Student: The target is the large ribosomal RNA subunit accumulation protein YceD, from a Gammaproteobacteria bacterium.

Target sequence: MTARRIGSVEIEDLVARQAQLDFCFPVASLSRLASLAAAADVPATVPLGELHARLAFQPGAEGYPQLHLIVGGSVVVACQRCLQALVWPVDIDLYLTMVRTDGETEALADPFDTLLVSDGLVPDTVVEDEVLAALPLAPRHAEGQRCEAPAGWDAKGLSVSGEREAGEPTRRPLAGLAALLGPKDQQGND

Starting minibinder: MSELMRELARASEEFRRYYRENGPEPTKEFRKEKVKRRFKDPSDRYVALRVFSRLLKELKEEEAQ

Co-folded model of the target and the binder:
């Protein structure tokens, strides 16, 4: 069921029938999502979760067919405060305009929600991409769930009191996402 | 963490600054140019565009309050 390419001719047929396809993807089978847990030293015994996806093919506005994508389930990531496992809920419900060329993308008034299907689509890839795009860049346990930052996080004596998710002192670069920014990324935007 | 997530974090900071300085309409075009320059892999480009769409929407909502 997974890893199969749905060709553009098959997509046309699915749209004409307004078909729905349902998938279940173990997160372990989605390499980029699975790697998020590996970066956090999550024990191998911790289940990485499953994603359940529905791909509904339908006619869309402006004459372009549309994919209705619904994804539920969870993924495991590293909490960027305590570096422990964090189960992040996935709740995706969105529409993508299916285009066959980059020119069609450029012709749309708002090209943000498009999917290029000239070479068809692979459901695992579409689902994985959208889940990656939906994740927060610095996920953390909810405020009501206590977690303790590594010693470097409180170098300035900050606590989480009076501060929601920022709790951001001068960051130690060893936090998962911060380490990925590299040592020279000091708010170059500023 | 993956190279993609690191690049997304860095690019997101630049995107926020650009929006603050230029507003939403020039930022839409900036997004396209940025993605093409920073991300070579088509899936990575797709993810980056989706992240920036979300970020642009968030920034517009914050401004409207």
């Amino acid at each position: 069921m997974t890893a199969r390419r749905i060709g553009s001719v098959e997509i046309e047929d699915l749209v004409a029938r307004q078909a729905q396809l349902d998938f279940c993807f173990p997160v372990a089978s989605l390499s980029r999502l699975a790697s998020l847990a590996a970066a956090a030293d999550v024990p191998a015994t911790v289940p990485l979760g499953e994603l359940h996806a529905r791909l509904a093919f339908q006619p869309g506005a402006e004459g372009y067919p549309q994919l209705h994508l619904i994804v539920g389930g969870s993924v495991v990531v590293a909490c960027q405060r305590c570096l422990q496992a964090l189960v992040w809920p996935v709740d995706i419900d969105l529409y993508l305009t299916m285009v066959r060329t980059d020119g069609e993308t450029e012709a749309l008034a708002d090209p943000f929600d498009t999917l290029l299907v000239s070479d068809g689509l692979v459901p695992d890839t579409v689902v994985e991409d959208e889940v990656l795009a939906a994740l927060p860049l610095a996920p953390r346990h909810a405020e009501g769930q206590r977690c303790e930052a590594p010693a470097g996080w409180d170098a300035k004596g900050l606590s989480v009191s009076g501060e929601r998710e920022a709790g951001e002192p001068t960051r130690r670069p060893l936090a998962g996402l911060a380490a990925l920014l590299g040592p020279k990324d000091q708010q170059g935007n500023d | 963490m993956s190279e993609l997530m690191r690049e997304l974090a860095r690019a997101s900071e630049e995107f926020r600054r650009y929006y603050r300085e230029n507003g939403p309409e020039p930022t839409k075009e900036f997004r396209k140019e940025k993605v093409k320059r920073r991300f070579k892999d088509p899936s990575d480009r797709y993810v980056a565009l989706r992240v920036f769409s979300r970020l642009l929407k968030e920034l517009k909502e914050e401004e409207a309050q």

Tutor: Every structure and binding outcome here is a prediction, untested by experiment.

Student: The first variant is D44A/R50I. On binder helix 3, D44 forms a salt bridge with target R32, while R50 bridges to target D113 and E130 and hydrogen-bonds to the F112 backbone. Does this pair affect binding at all?

Tutor: Yes, it greatly weakens predicted binding, so the start remains our reference, the design to beat. No reliable bound arrangement emerges. Losing the charge pairs is the likely cause, though the two changes cannot be judged separately.

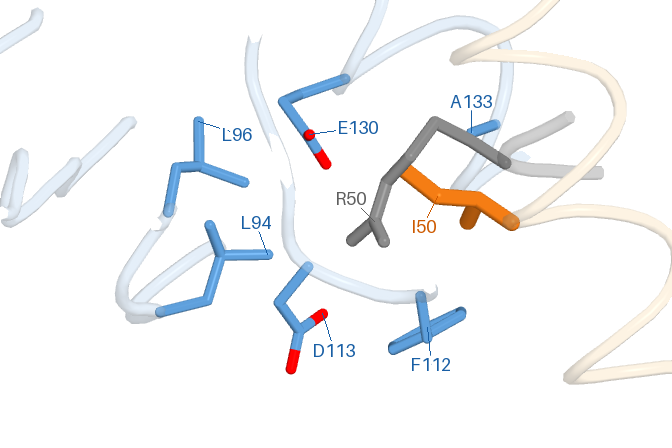
R50I, with the old side chain gray, the new one orange, and target residues including F112, D113 and E130 blue. Throughout, dashed lines are the polar contacts of just the one model drawn; the description keeps to bonds found in a majority of the models.

Student: Binder R17 has no lasting target contact, and K32, on helix 2, forms a salt bridge with target E106. Does R17N/K32I outperform the reference?

Tutor: No, they are predicted to perform alike, and the reference stays. The binder shifts, and neither new residue holds onto the target, suggesting that the bridge to E106 is dispensable.

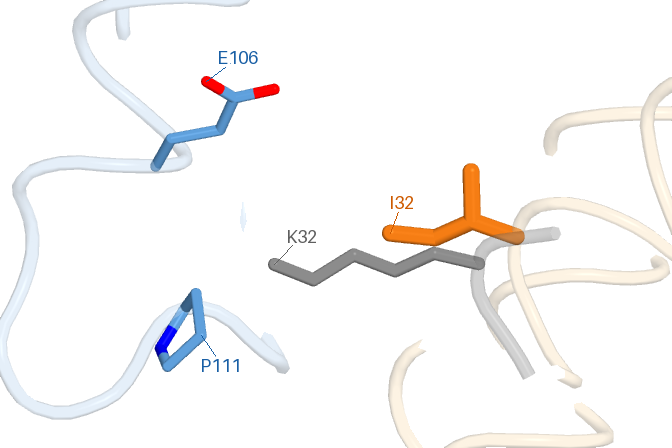
K32I beside target E106 and P111.

Student: E14H/R17S changes two residues on binder helix 1 that lack steady target partners. Would it bind less well?

Tutor: No, it is expected to bind about as well, and is not kept. The pose moves, but both positions stay unengaged, which probably explains why their charges matter little.

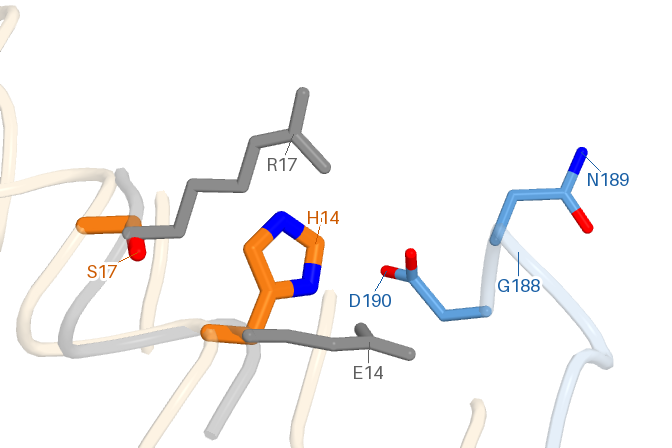
E14H and R17S with target G188, N189 and D190.

Student: On helix 1, binder M5 grazes target L36, L137 and L177; on helix 2, R31 rests against target F112. Should I prioritize M5F/R31V?

Tutor: Yes, predicted binding rises, and this becomes the reference. F5 nestles against target L132, L135 and L137, while V31 keeps the contact with F112. As the binder resettles, its L8 reaches target L137 and its L49 reaches F112. A broad, rigid ring plausibly fills this leucine patch better than flexible methionine, although R31V may contribute.

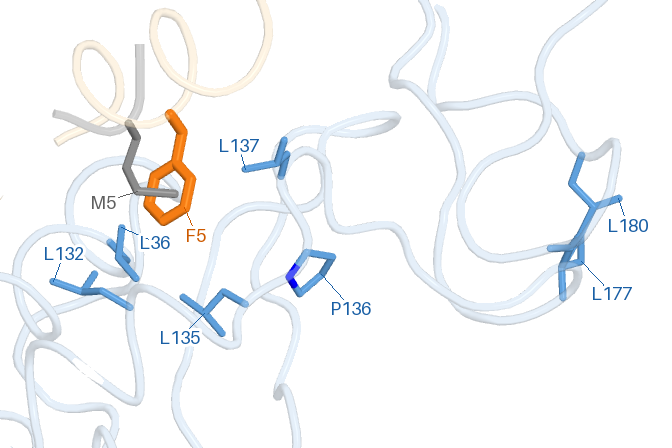
M5F among target L36, L132, L135, L137 and L177.

Student: Binder L49 and S53, on helix 3, both lie against target F112. Does L49I/S53G do anything to binding?

Tutor: Yes, it strengthens modelled binding, and both changes carry forward. I49 still meets F112, G53 only brushes it, and in the adjusted pose binder S43 gains a hydrogen bond to target D129. Removing the serine side chain may give the target's ring room to settle, but the effect could also come from isoleucine's different shape.

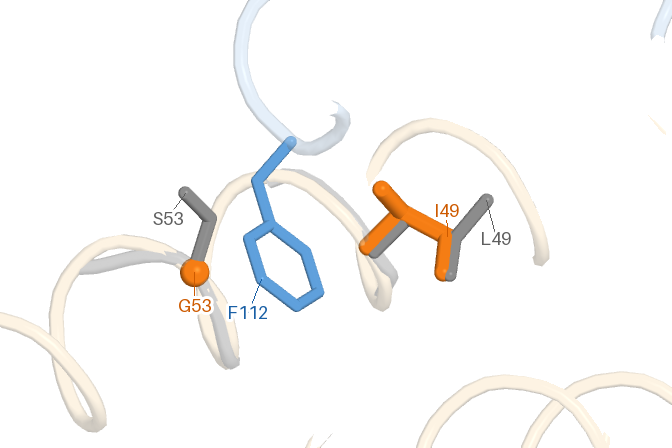
L49I and S53G around target F112, with the old binder laid onto the new pose.

Student: Binder K32 pairs with target E106, and K57, on helix 3, with target D110 and D113. Does K32F/K57R outperform the reference?

Tutor: Yes, it is predicted to, and it becomes the new reference. The pose shifts, with F32 lying against target P111 and F112 and R57 keeping the salt bridges. Aromatic rings suit proline and phenylalanine surfaces, so trading a dispensable charge pair for that packing may help. Arginine's broader charged group could also play a part.

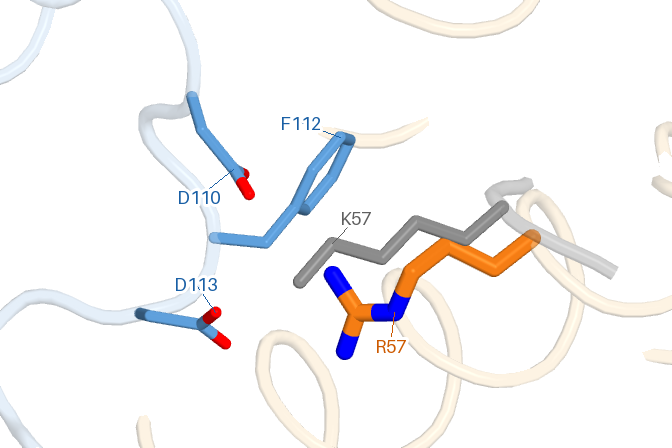
K57R beside target D110, F112 and D113.

Student: On helix 2, binder K28 leans on target P111 and F112. On helix 3, Y46 covers target L115, D129 and E130, hydrogen-bonding to the last. Would K28R/Y46Q bind less well?

Tutor: No, about as well by prediction, so the reference stands. R28 keeps its packing and adds a hydrogen bond to the target's L108 backbone. Q46 retains L115 and D129 and bonds to the T114 backbone. Meanwhile, binder S43 loses target D129 and binder R57 loses target D110, so gains and losses may cancel.

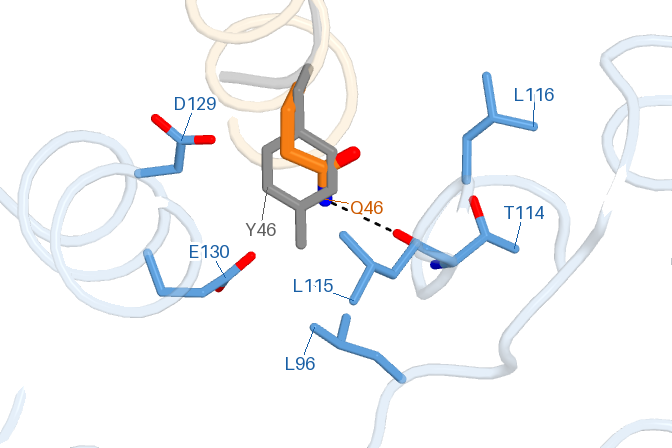
Y46Q with target T114, L115, D129 and E130.

Student: Binder R10 skims target D185, while V47, on helix 3, sits against target D129, L132 and A133. Is R10V/V47L one to prioritize?

Tutor: No, set it aside; predicted binding falls sharply. V10 has no stable contact. L47 still meets L132 and A133, but the binder moves, and its S43, D44 and R57 lose their links to target D129, R32 and D110, respectively. Leucine may be too long for this spot, though R10V is not ruled out.

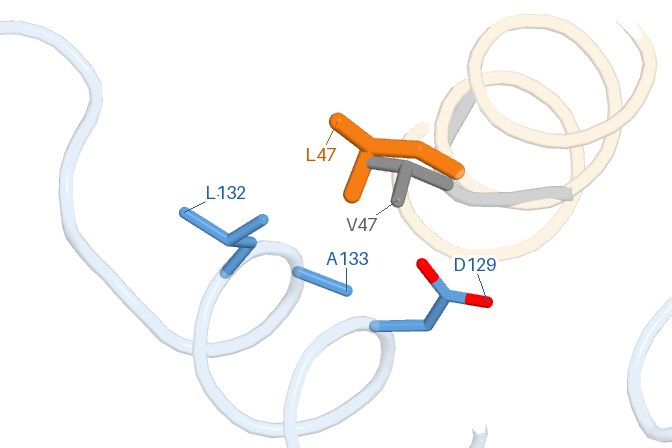
V47L against target D129, L132 and A133.

Student: E3P/K28R alters binder E3, which has no regular target partner, and K28, which touches target P111 and F112. Does it beat the reference?

Tutor: No, their computed binding is similar, so neither change is adopted. P3 stays unengaged. R28 adds hydrogen bonds to the target backbone at L108 and A109, but binder M1 slips off target L36 and L132. Such bonds may gain little because they replace bonds to water.

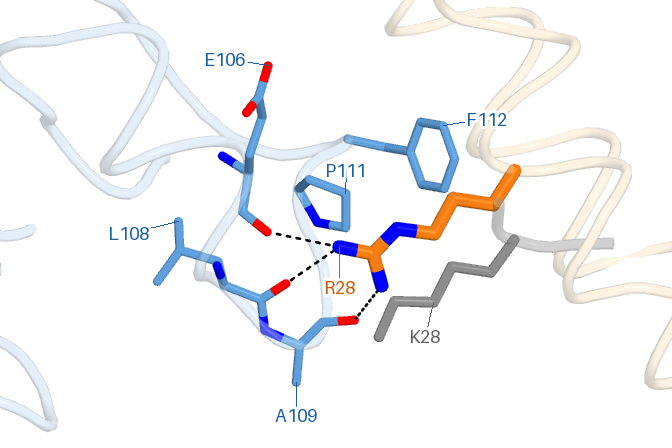
K28R near target L108, A109, P111 and F112.

Student: Neither E3 nor S12 on binder helix 1 consistently touches the target. Would E3T/S12F bind less well than the reference?

Tutor: Yes, less well in the predictions, and it is dropped. T3 finds no partner, while F12 reaches target L174, L177 and A178. However, binder M1 loses target L132, and R50 loses its packing against target E130. The new ring may draw the binder away from a better fit.

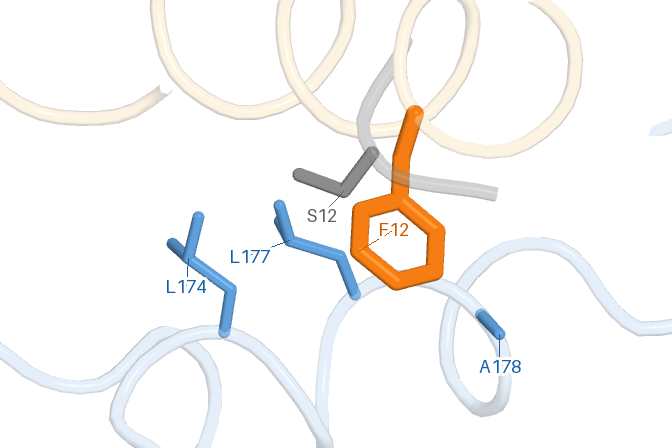
S12F with target L174, L177 and A178.

Student: Binder F15, on helix 1, has no steady target contact, and K28 lies on target P111 and F112. Does F15L/K28R affect binding at all?

Tutor: Not really; it is predicted to be neutral, and the reference is unchanged. L15 remains unengaged. R28 bonds to the target backbone at E106, L108 and A109, while binder M1 again loses its packing. Extra hydrogen bonds here seem to bring no net benefit.

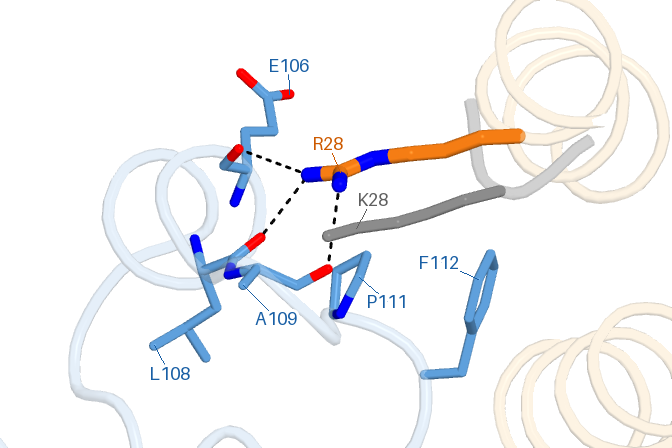
K28R alongside target E106, L108, A109, P111 and F112.

Student: At the binder's tip, M1 rests on target L36 and L132, and nearby F5 on target L137. Should I put M1R/F5V high on my list?

Tutor: No, leave it off; expected binding drops steeply. R1 only grazes target R32 and S35, V5 scarcely reaches target L180, and binder R50 loses its packing on target E130. A charged residue and a short one probably cover the leucine patch poorly.

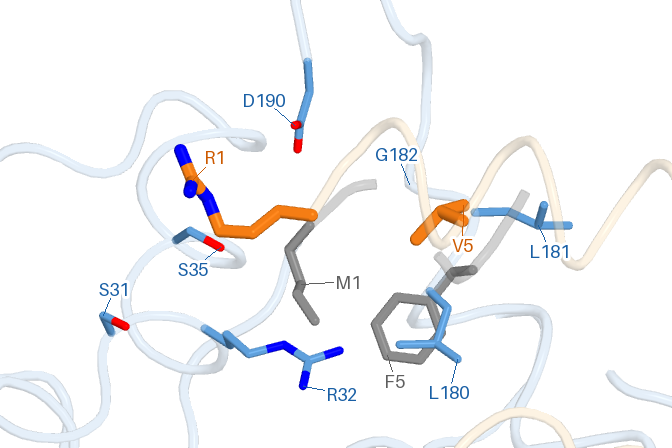
M1R and F5V with target R32, S35 and L180.

Student: On binder helix 3, G53 just brushes target F112, and E58 has no lasting contact. Does G53F/E58I outperform the reference?

Tutor: No, it is predicted to underperform by a wide margin. F53 presses against F112, and I58 stays free. In the shifted pose, binder R50 loses packing on target L96 and E130, and R57 loses its bridge to target D110. Bulk at 53 plausibly displaces the helix, which fits the earlier gain with glycine, though neither change appears alone.

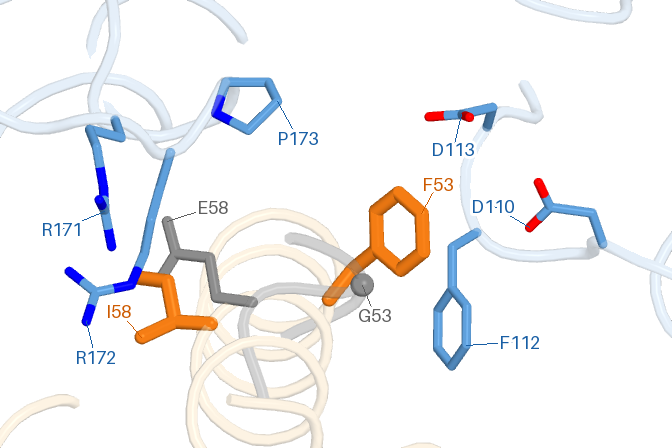
G53F and E58I with target residues including D110, F112 and D113.

Student: Binder V31 now only skims target F112. R50 lies along target L96, D113 and E130, forming salt bridges with the acidic ones. Would V31F/R50Q bind less well?

Tutor: Yes, far less well, according to the prediction. F31 makes no steady contact, and its neighbor F32 loses target F112. Q50 hydrogen-bonds to the D113 backbone, but the salt bridges are gone. Neutral glutamine probably cannot replace arginine between these acids, and the ring at 31 may add to the damage.

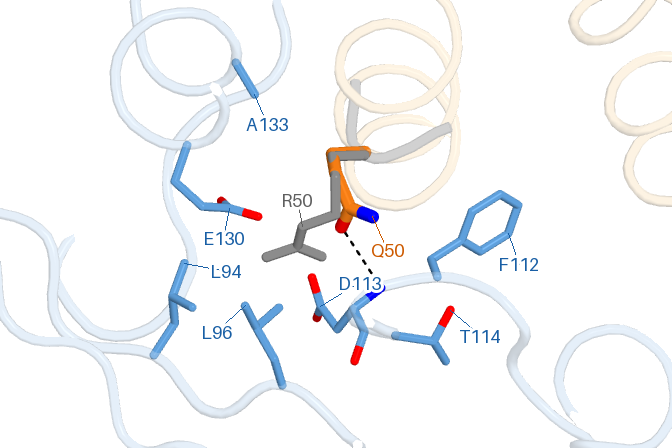
R50Q among target L96, F112, D113 and E130.

Student: Binder R10 lightly touches target D185, and F52, on helix 3, has no regular target partner. Should I prioritize R10E/F52L?

Tutor: There is no particular reason to; computed binding is about the same, and the reference holds. Neither new residue engages the target. Since position 10 tolerates even a charge reversal, V47L looks the likelier cause of the drop with R10V/V47L.

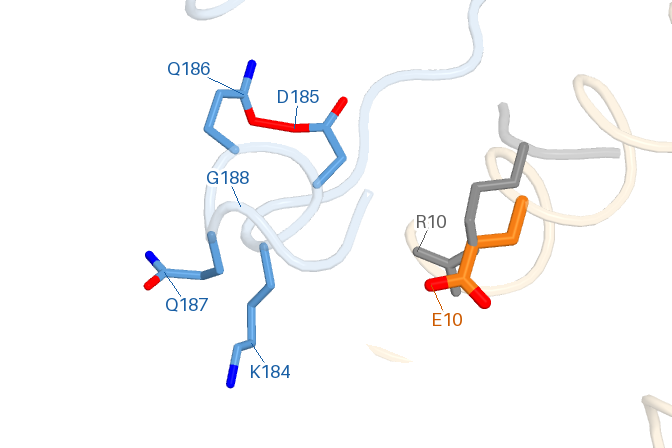
R10E near target K184, D185 and Q186.

Student: Binder F5 contacts target L137, and binder F32 contacts target P111 and F112. Does F5S/F32A do anything to binding?

Tutor: Yes, it weakens predicted binding. Neither small side chain keeps hold of the target, and binder K28 loses P111 too. This supports a role for hydrophobic coverage at these patches, without telling us which ring matters more.

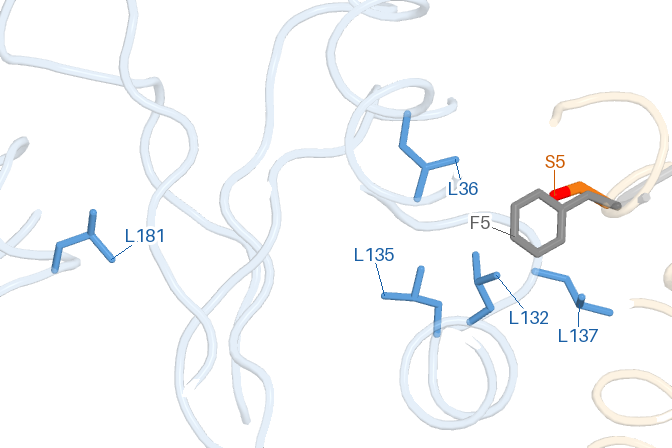
F5S with target L36, L132, L135 and L137.

Student: Binder V47 fits against target D129, L132 and A133, while R50 touches target L96 and pairs with D113 and E130. Does V47A/R50H outperform the reference?

Tutor: No, it falls far short in the predictions, with no trustworthy bound pose from which to read contacts. Histidine is shorter than arginine and mostly uncharged, so it probably cannot sustain the salt bridges. Alanine may also leave valine's space underfilled.

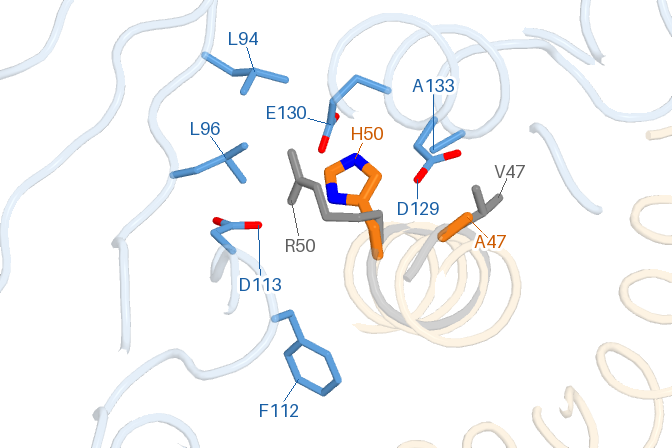
V47A and R50H laid onto the earlier design's pose, with target D113, D129, E130, L132 and A133.

Student: Binder E7, on helix 1, lacks a steady contact, and V47 meets target D129, L132 and A133. Would E7Y/V47L bind less well than the reference?

Tutor: Yes, it is expected to bind much less well. Y7 finds no partner, L47 keeps L132 and A133 but not D129, and binder L8 comes off target L137. Both variants containing V47L suffer heavily despite different companion changes, which points to a tight size limit at 47.

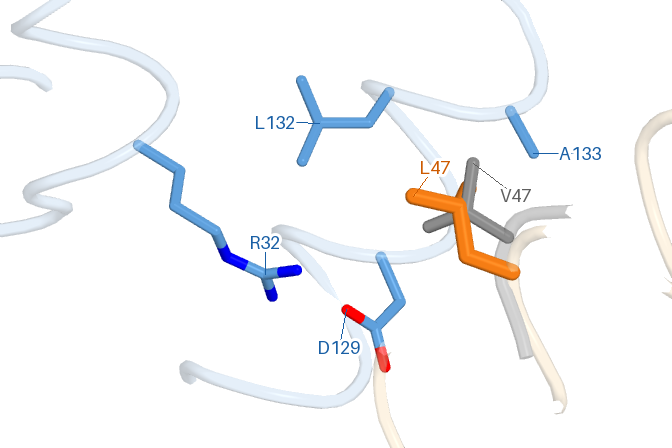
V47L with target R32, D129, L132 and A133.

Student: Which design comes out best overall?

Tutor: The one carrying M5F/R31V/K32F/L49I/S53G/K57R. Its predicted binding is far better than the start's, and its interface is modelled with confidence.

Final sequence: MSELFRELARASEEFRRYYRENGPEPTKEFVFEKVKRRFKDPSDRYVAIRVFGRLLRELKEEEAQ

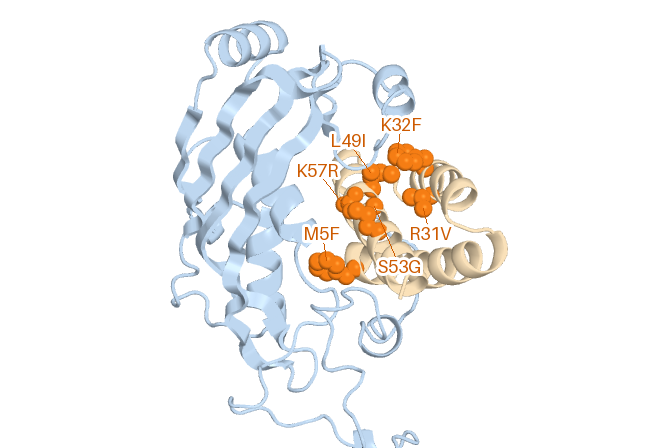
The whole final complex, with the target pale blue, the binder pale orange and side chains that differ from the start as orange spheres.

Student: So what does this target want from a binder?

Tutor: The predictions favor a helix 3 that brings positive charge to the target's acids: arginine at 50 for D113 and E130, supported by R57 for D110 and D113. They favor valine at 47 against target L132 and A133, and very little bulk at 53 beside target F112. Binder S43, D44 and Y46 add polar links, though glutamine at 46 is tolerated alongside K28R.

They also favor hydrophobic cover on two patches. Binder M1, F5 and L8 meet target L36, L132 and L137, while binder F32, helped by K28, I49 and L56, covers the target loop at P111 and F112. Because the changes come in pairs, these individual roles are inferences.

For predicted binding, avoid replacing R50, enlarging 47 or 53, adding a ring at 12, or stripping the hydrophobic side chains from 1, 5 and 32. New contacts seem to help only when the main charge pairs and packing stay in place.